Substitutions in a nanobody against a Haloarcula output domain

The starting design is a nanobody modelled against a halobacterial output domain-containing protein from Haloarcula.

Target: MKRPVDPSTPVHIAVKETIAALEDCHPTQLGSLEMVVDGERLDAVLDAPSEELPMLFQYCGYTVSVDDTGTLCVEN

Starting nanobody: QVQLQESGGGLVQAGGSLRLSCAASGNPVSDLSMGWYRQAPGKEREFVAGITSLRTVYADSVKGRFTISRDNAKNTVYLQMNSLKPEDTAVYYCAADDDDEIKGYWGQGTQVTVSS

Predicted starting complex, target first:
């Protein structure tokens, strides 16, 4: 799944809601995102230097990537 | 920082109704993914119902009986509980996932007791 993140939405919210919707559950039912990624770094990803991107991690059995254009990719 | 306060619990006969409230401070409820959990004695805390900016979610055991809603003007989320059963007896907790931070917030809980 591939989608742009609204600039007014924190990236961690977009990640959790995207996966919660795929799992047909509520974001509070998902495991802690902080166990797999630094939340402050994730939320600042759109401002990160391009050599540090895309940010890539595993979460809830999905491969998540976020790039400098604000594109969120979620695959299993 | 978000603070959550549950209210509306009490004792009710089976078949009755209660409405729980979760008042939030710090952030608008429209910015939060908010949910209700419950824990009966000797059991694990379980998901009941939740609301996001995009959708509502219900546990199978409460579908058709419980309704989650929000009132942005009062910064409050509600859980309307109808057709209550003794197995609904639990402490009910409000929880939120903040859109400004990567941590969840929990209220202190409100007791719901359904007598047969």
């Amino acid at each position: 799944m591939k989608r742009p993140v609204d600039p007014s939405t924190p990236v961690h919210i977009a990640v959790k809601e995207t996966i919660a919707a795929l799992e047909d559950c509520h974001p509070t039912q998902l495991g802690s995102l902080e166990m797999v990624v630094d939340g402050e770094r994730l939320d600042a990803v759109l401002d990160a230097p391009s050599e540090e991107l895309p940010m890539l991690f595993q979460y809830c059995g999905y491969t998540v990537s976020v790039d400098d254009t604000g594109t969120l990719c979620v695959e299993n | 920082q978000v603070q959550l306060q549950e209210s509306g619990g009490g004792l009710v006969q089976a078949g009755g109704s209660l409405r729980l409230s979760c008042a939030a401070s710090g952030n608008p409820v429209s910015d939060l993914s908010m949910g209700w959990y419950r824990q009966a004695p000797g059991k694990e805390r379980e998901f009941v119902a939740g609301i996001t900016s995009l959708r509502t979610v219900y546990a199978d055991s409460v579908k058709g009986r419980f309704t989650i809603s929000r009132d942005n003007a009062k910064n409050t989320v509600y859980l309307q509980m109808n057709s209550l059963k003794p197995e609904d007896t639990a402490v009910y907790y409000c929880a939120a996932d903040d859109d400004d931070e990567i941590k969840g917030y929990w209220g202190q809980g409100t007791q719901v007791t359904v007598s047969s």

Numbering runs sequentially along each chain, with no antibody scheme. The nanobody's CDR1, CDR2 and framework residues Tyr37 and Phe47 gather around the target stretch from Cys25 to Gln29. CDR2 also reaches target Glu17, while CDR3 lies by target Pro10, His12 and Lys16. All structures and binding effects here come from computation, not experiment. Each trial changes the parent, meaning the best nanobody so far.

The first trial is R55G in CDR2, where the arginine forms a salt bridge with target Glu17, packs against Ala20 and Ala21, and hydrogen-bonds to the Cys25 backbone. The variant is predicted to bind worse and is dropped. It has no reliable placement, plausibly because glycine offers neither the charge nor the reach to link those sites.

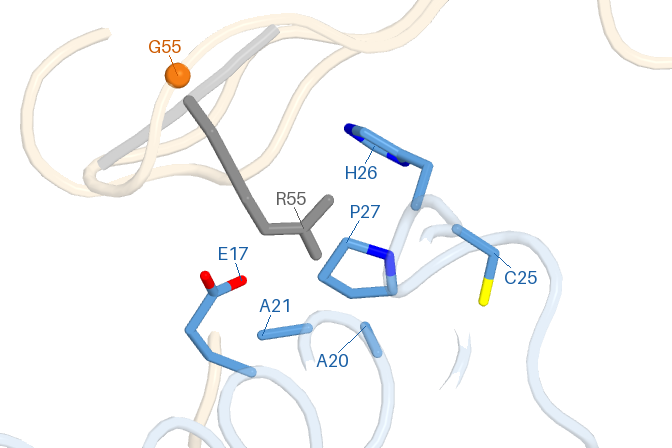
R55G laid onto the parent's pose near target Glu17 and Cys25, with the old side chain gray, the new one orange and target residues blue. Here and below, any dashes link polar atoms that lie close in one sampled model; the text counts only contacts that most of the models share.

Next comes G35Q+V57H. Gly35 in CDR1 grazes target His26, and Val57 in CDR2 rests on target Cys25. The modelled interface deteriorates, so the parent stays. No dependable pose emerges; either larger side chain could be crowding this stretch.

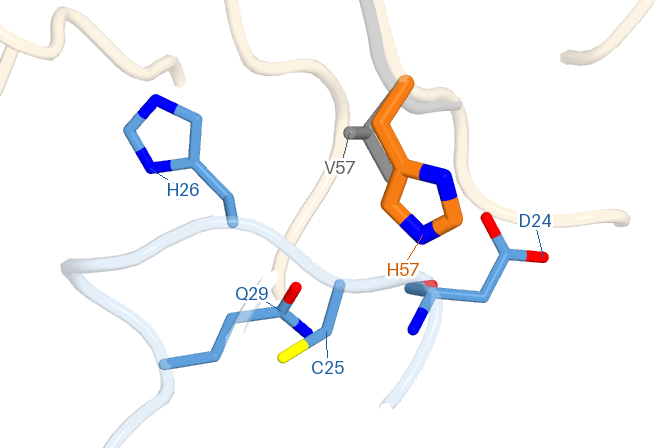
V57H overlaid on the parent's pose beside target Cys25 and His26.

S33K+D97E alters a CDR1 serine lying against target Pro27 and a CDR3 aspartate paired with target Lys16. The pair is expected to reduce affinity and is set aside. Its pose is uncertain, though a long lysine may fit poorly against the proline ring.

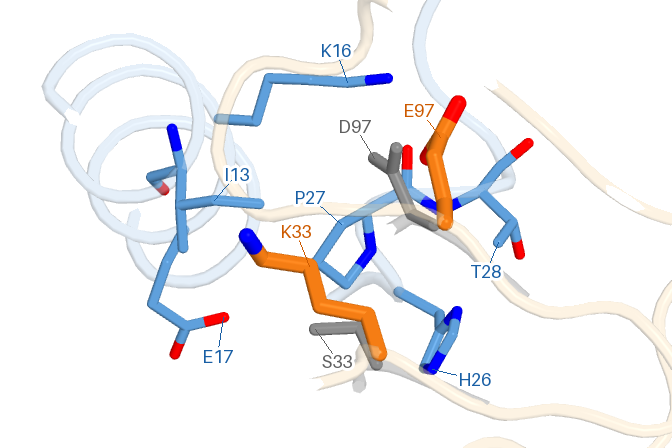
S33K and D97E on the parent's pose, near target Lys16 and Pro27.

I102L replaces a CDR3 isoleucine that packs against target His12. Predicted binding is about the same, and the parent is kept. The leucine only brushes target Ser32, so the altered branching seems to bring no advantage.

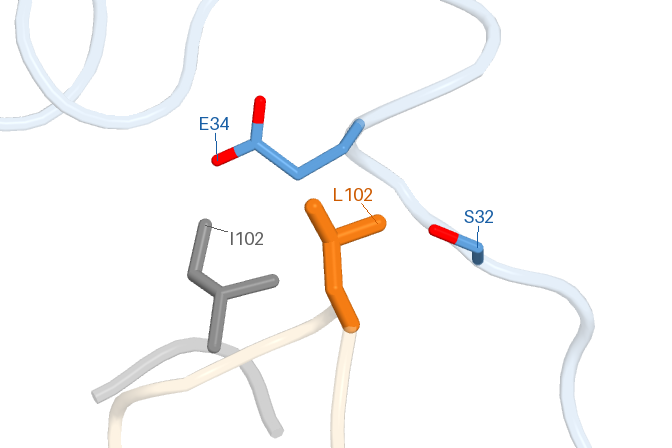
I102L near target Ser32 and Glu34, with the old binder laid onto the new pose.

In M34S+E101A, the CDR1 methionine has a backbone hydrogen bond to target His26, and the CDR3 glutamate lightly touches target His12. The variant is level by the score and is not adopted. It cannot be placed with confidence, which makes this weak evidence that either side chain is dispensable.

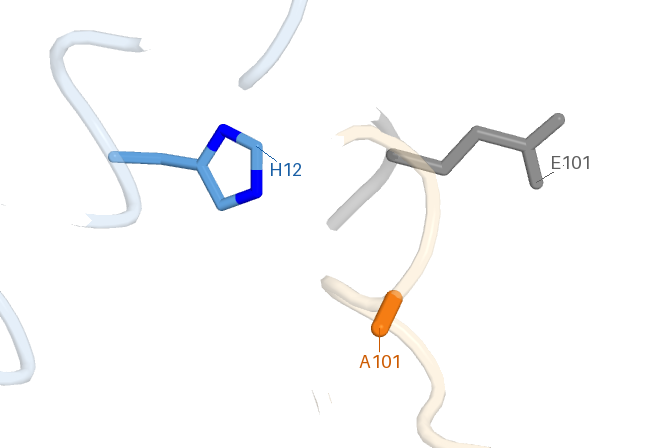
E101A overlaid on the parent's pose by target His12.

P28S+D97E combines a CDR1 position that has no steady target contact with the aspartate that pairs with target Lys16. This is a predicted gain and becomes the parent. Glu97 keeps the salt bridge and packs against target Ile13 and Lys16, perhaps thanks to its extra methylene. Ser28 makes no lasting contact but could affect loop shape, so the credit stays shared. The result does make S33K the likelier culprit in the earlier pair.

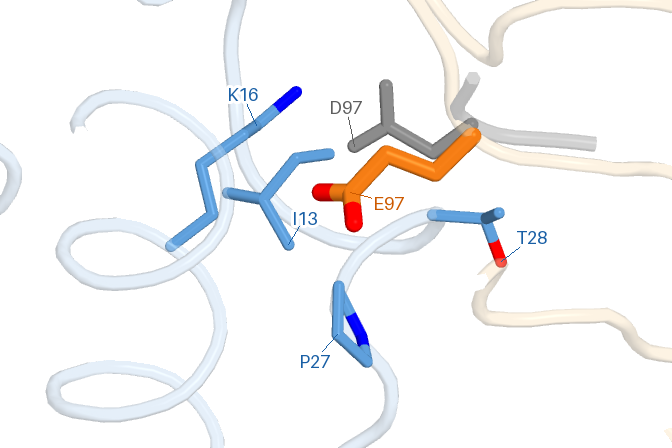
D97E beside target Ile13 and Lys16.

M34V+T52Y changes the methionine whose backbone bonds to target His26 and a CDR2 threonine packed against target Glu17 and Pro27. The variant is predicted to bind far worse and is discarded. There is no trustworthy pose, but a tyrosine ring may be too much for the threonine's space.

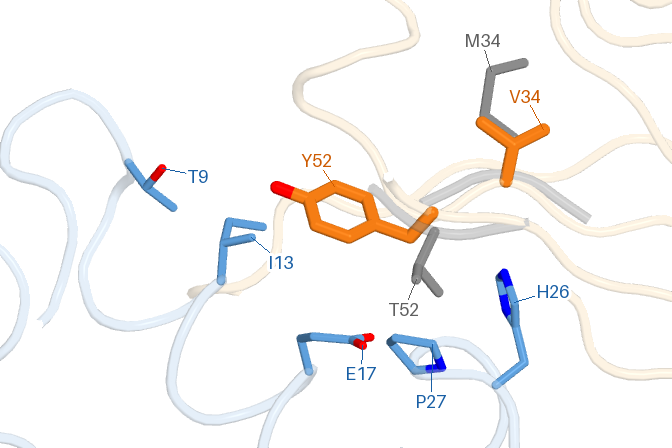
M34V and T52Y on the parent's pose, near target Glu17, His26 and Pro27.

The next trial is S33A+D99H. Ser33 sits on target Pro27, and Asp99 in CDR3 currently makes a backbone hydrogen bond to target His12. The modelled interface improves, and both substitutions carry forward. Ala33 stays on the proline, while His99 packs against target Pro10. The binder's Leu32, Val57 and Ala95 pick up target Ile13, His26 and Thr28 respectively, although Glu97 loses its salt bridge. A methyl and a ring may suit these nonpolar prolines better, but neither substitution is tested alone.

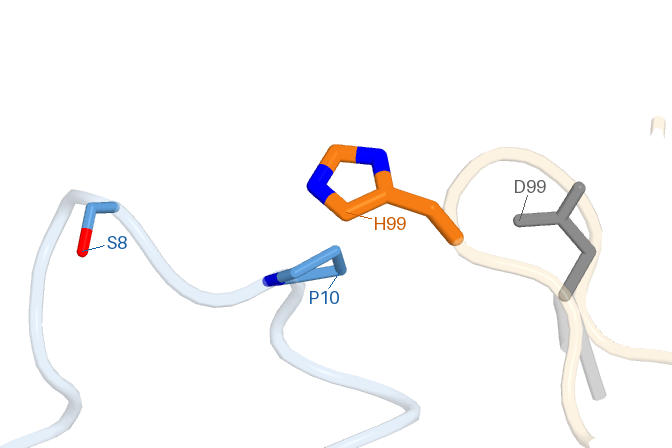
D99H by target Ser8 and Pro10, with the old binder laid onto the new pose.

G104D adds a side chain at a CDR3 position with no consistent target contact. It is expected to enhance affinity and joins the parent. Asp104 forms a salt bridge with target Lys16 and packs against Thr28, and the binder's Glu97 regains its own bridge to that lysine. Surrounding the positive charge with carboxylates is the likely benefit.

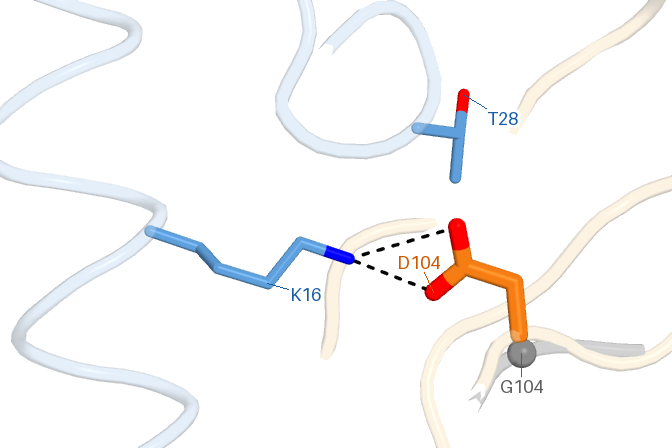
G104D with target Lys16 and Thr28.

L32T shortens a CDR1 leucine resting on target Ile13. The prediction hardly moves, so the leucine stays. Threonine only skims the isoleucine, while the binder's Thr52 gains a hydrogen bond to target Glu17, which may offset the lost packing.

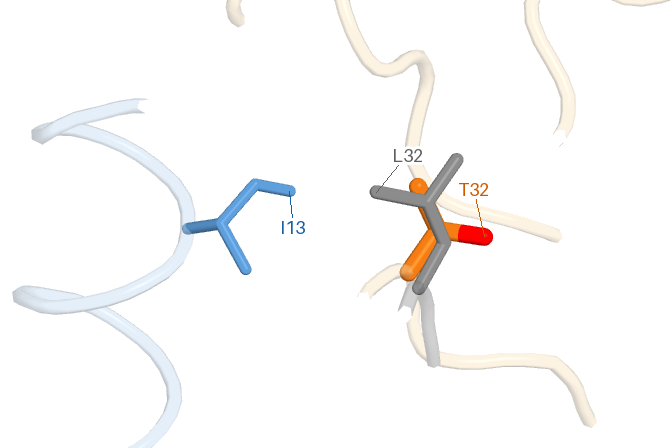
L32T next to target Ile13.

A33E replaces the alanine lying on target Pro27. The result is inferior by the score and is not kept. Glu33 still touches the proline but brings its negative charge close to target Glu17. The binder's Val57 and Asp104 lose their packing on target His26 and Thr28, though Glu97 gains some on Lys16. Repulsion probably contributes, and since the lysine variant also lost, size may matter here too.

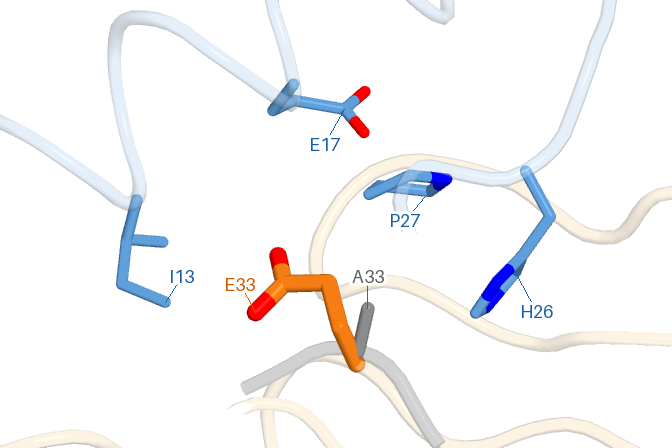
A33E near target Glu17 and Pro27.

D98I+I102L involves two CDR3 residues. Asp98 bonds through its backbone to target His12, and Ile102 by now packs against target His12, Leu33, Glu34 and Gly39. The outcome is a predicted loss, leaving the parent unchanged. Both new residues keep those contacts. Elsewhere the binder's Leu32 and Val57 lose packing while Glu97 and His99 gain some, so the contacts offer no clear explanation.

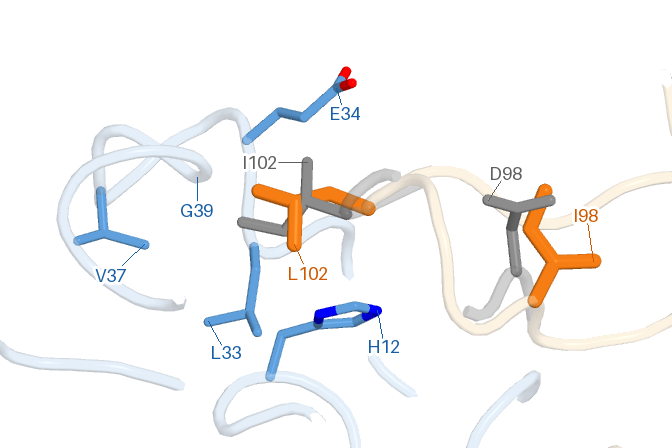
D98I and I102L near target His12, Leu33 and Glu34.

R55L+I102N changes the arginine that links target Glu17, Ala21 and Cys25, along with the same CDR3 isoleucine. The modelled interface deteriorates sharply, and the pair is rejected. No convincing pose is found. Leucine cannot make a salt bridge and asparagine is a poor stand-in for hydrophobic packing, so either could be responsible.

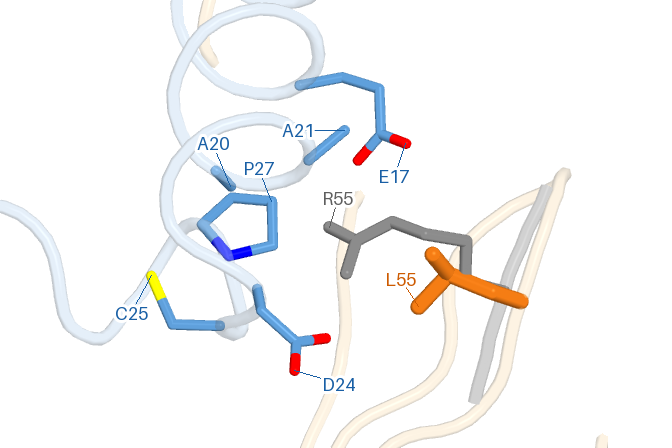
R55L overlaid on the parent's pose near target Glu17, Ala21 and Cys25.

Then comes E101A+D104Y. Glu101 now has a backbone hydrogen bond to target His12, and Asp104 pairs with target Lys16 and touches Thr28. The variant is predicted to bind worse and goes no further. Tyr104 packs against target Lys16, Pro27 and Thr28 and hydrogen-bonds to the Pro27 backbone, and the binder's Ile102 gains a backbone bond to Lys16. These additions apparently fail to repay the missing salt bridge, the faded contact between Ala101 and target His12, or both.

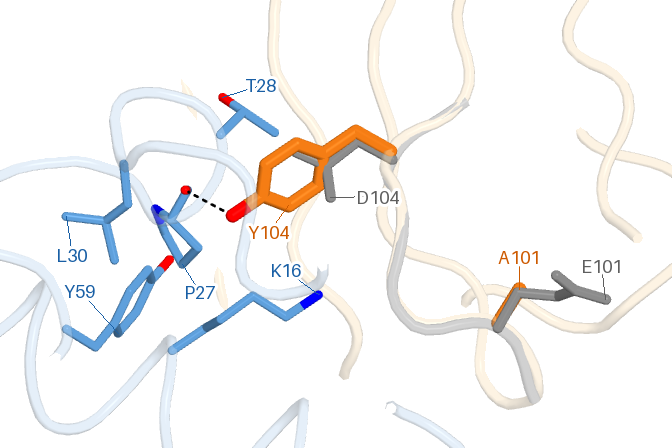
E101A and D104Y, with target Lys16, Pro27 and Thr28.

M34V+V57K revisits the methionine backbone-bonded to target His26 and the valine lying against target Cys25 and His26. This combination is superior by the score and becomes the parent. Val34 preserves the backbone bond. Lys57 packs along target Asp24 and Cys25, forming a salt bridge with Asp24 and a hydrogen bond to its backbone, and the binder's Tyr37 adds packing on target Gln29. The new charge pair is an attractive explanation, though it is not isolated. That Val34 is tolerated here points to T52Y as the earlier problem.

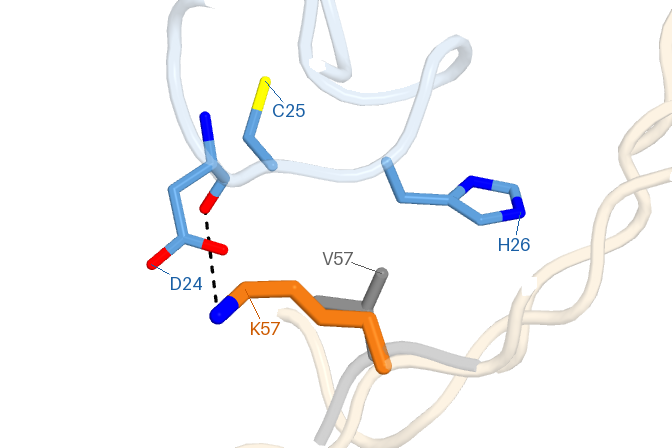
V57K with target Asp24, Cys25 and His26.

G35D+K103R alters the glycine just touching target His26 and Thr28, and a CDR3 lysine lying against target Glu34. Expected affinity falls steeply, and the parent stands. The variant has no well-defined pose. Arginine preserves the charge, so suspicion falls more on the aspartate, which may lack room, as the glutamine at this position may have.

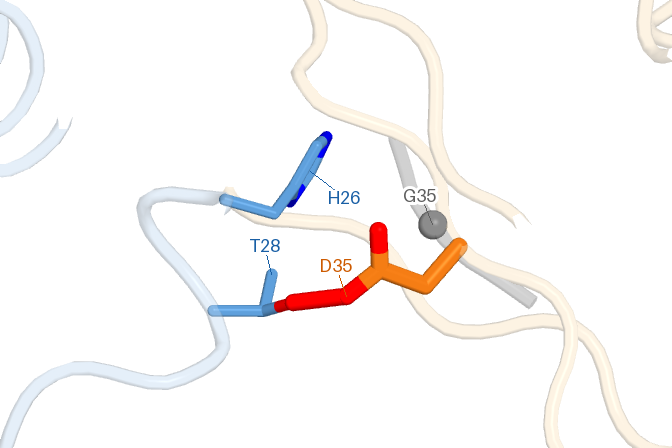
G35D near target His26 and Thr28.

T52R+D104F replaces the threonine against target Glu17 and Pro27 and the aspartate against target Lys16 and Thr28. It gives a large predicted loss and is dropped. The pose is unreliable, but arginine may be too bulky despite the nearby glutamate, and phenylalanine cannot form a salt bridge with the lysine.

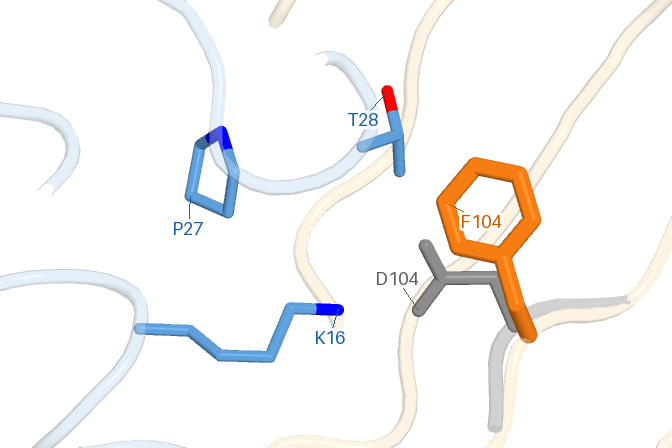
D104F on the parent's pose near target Lys16, Pro27 and Thr28.

The best design overall carries P28S+S33A+M34V+V57K+D97E+D99H+G104D. It is predicted to bind far better than the start, with a confidently modelled interface.

Final nanobody: QVQLQESGGGLVQAGGSLRLSCAASGNSVSDLAVGWYRQAPGKEREFVAGITSLRTKYADSVKGRFTISRDNAKNTVYLQMNSLKPEDTAVYYCAAEDHDEIKDYWGQGTQVTVSS

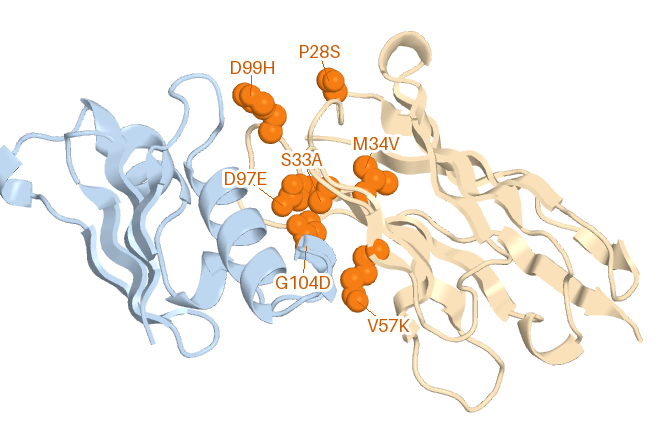
The final complex, with the target pale blue, the binder pale orange and side chains that differ from the start as orange spheres.

For this target, the predictions favor matched charges around a closely fitted center. On the binder, that means acidic residues at 97 and 104 for target Lys16, Arg55 for target Glu17, and Lys57 for target Asp24. Around target His26 to Gln29, they favor small side chains at binder positions 33, 35 and 52, with backbone hydrogen bonds from 34 and 51. Framework Tyr37 and Phe47 also hold this stretch, although neither is varied. In CDR3, the favored design has His99 on target Pro10, backbone bonds to target His12, and hydrophobic Ile102 against target His12 and Leu33.

The predictions argue against removing Arg55, putting a long charged residue at 33, enlarging 35 or 52, and trading Asp104 for an aromatic ring. Several of those warnings rest on paired substitutions and uncertain poses; the most direct evidence is for keeping Arg55, adding Asp104 and avoiding glutamate at 33.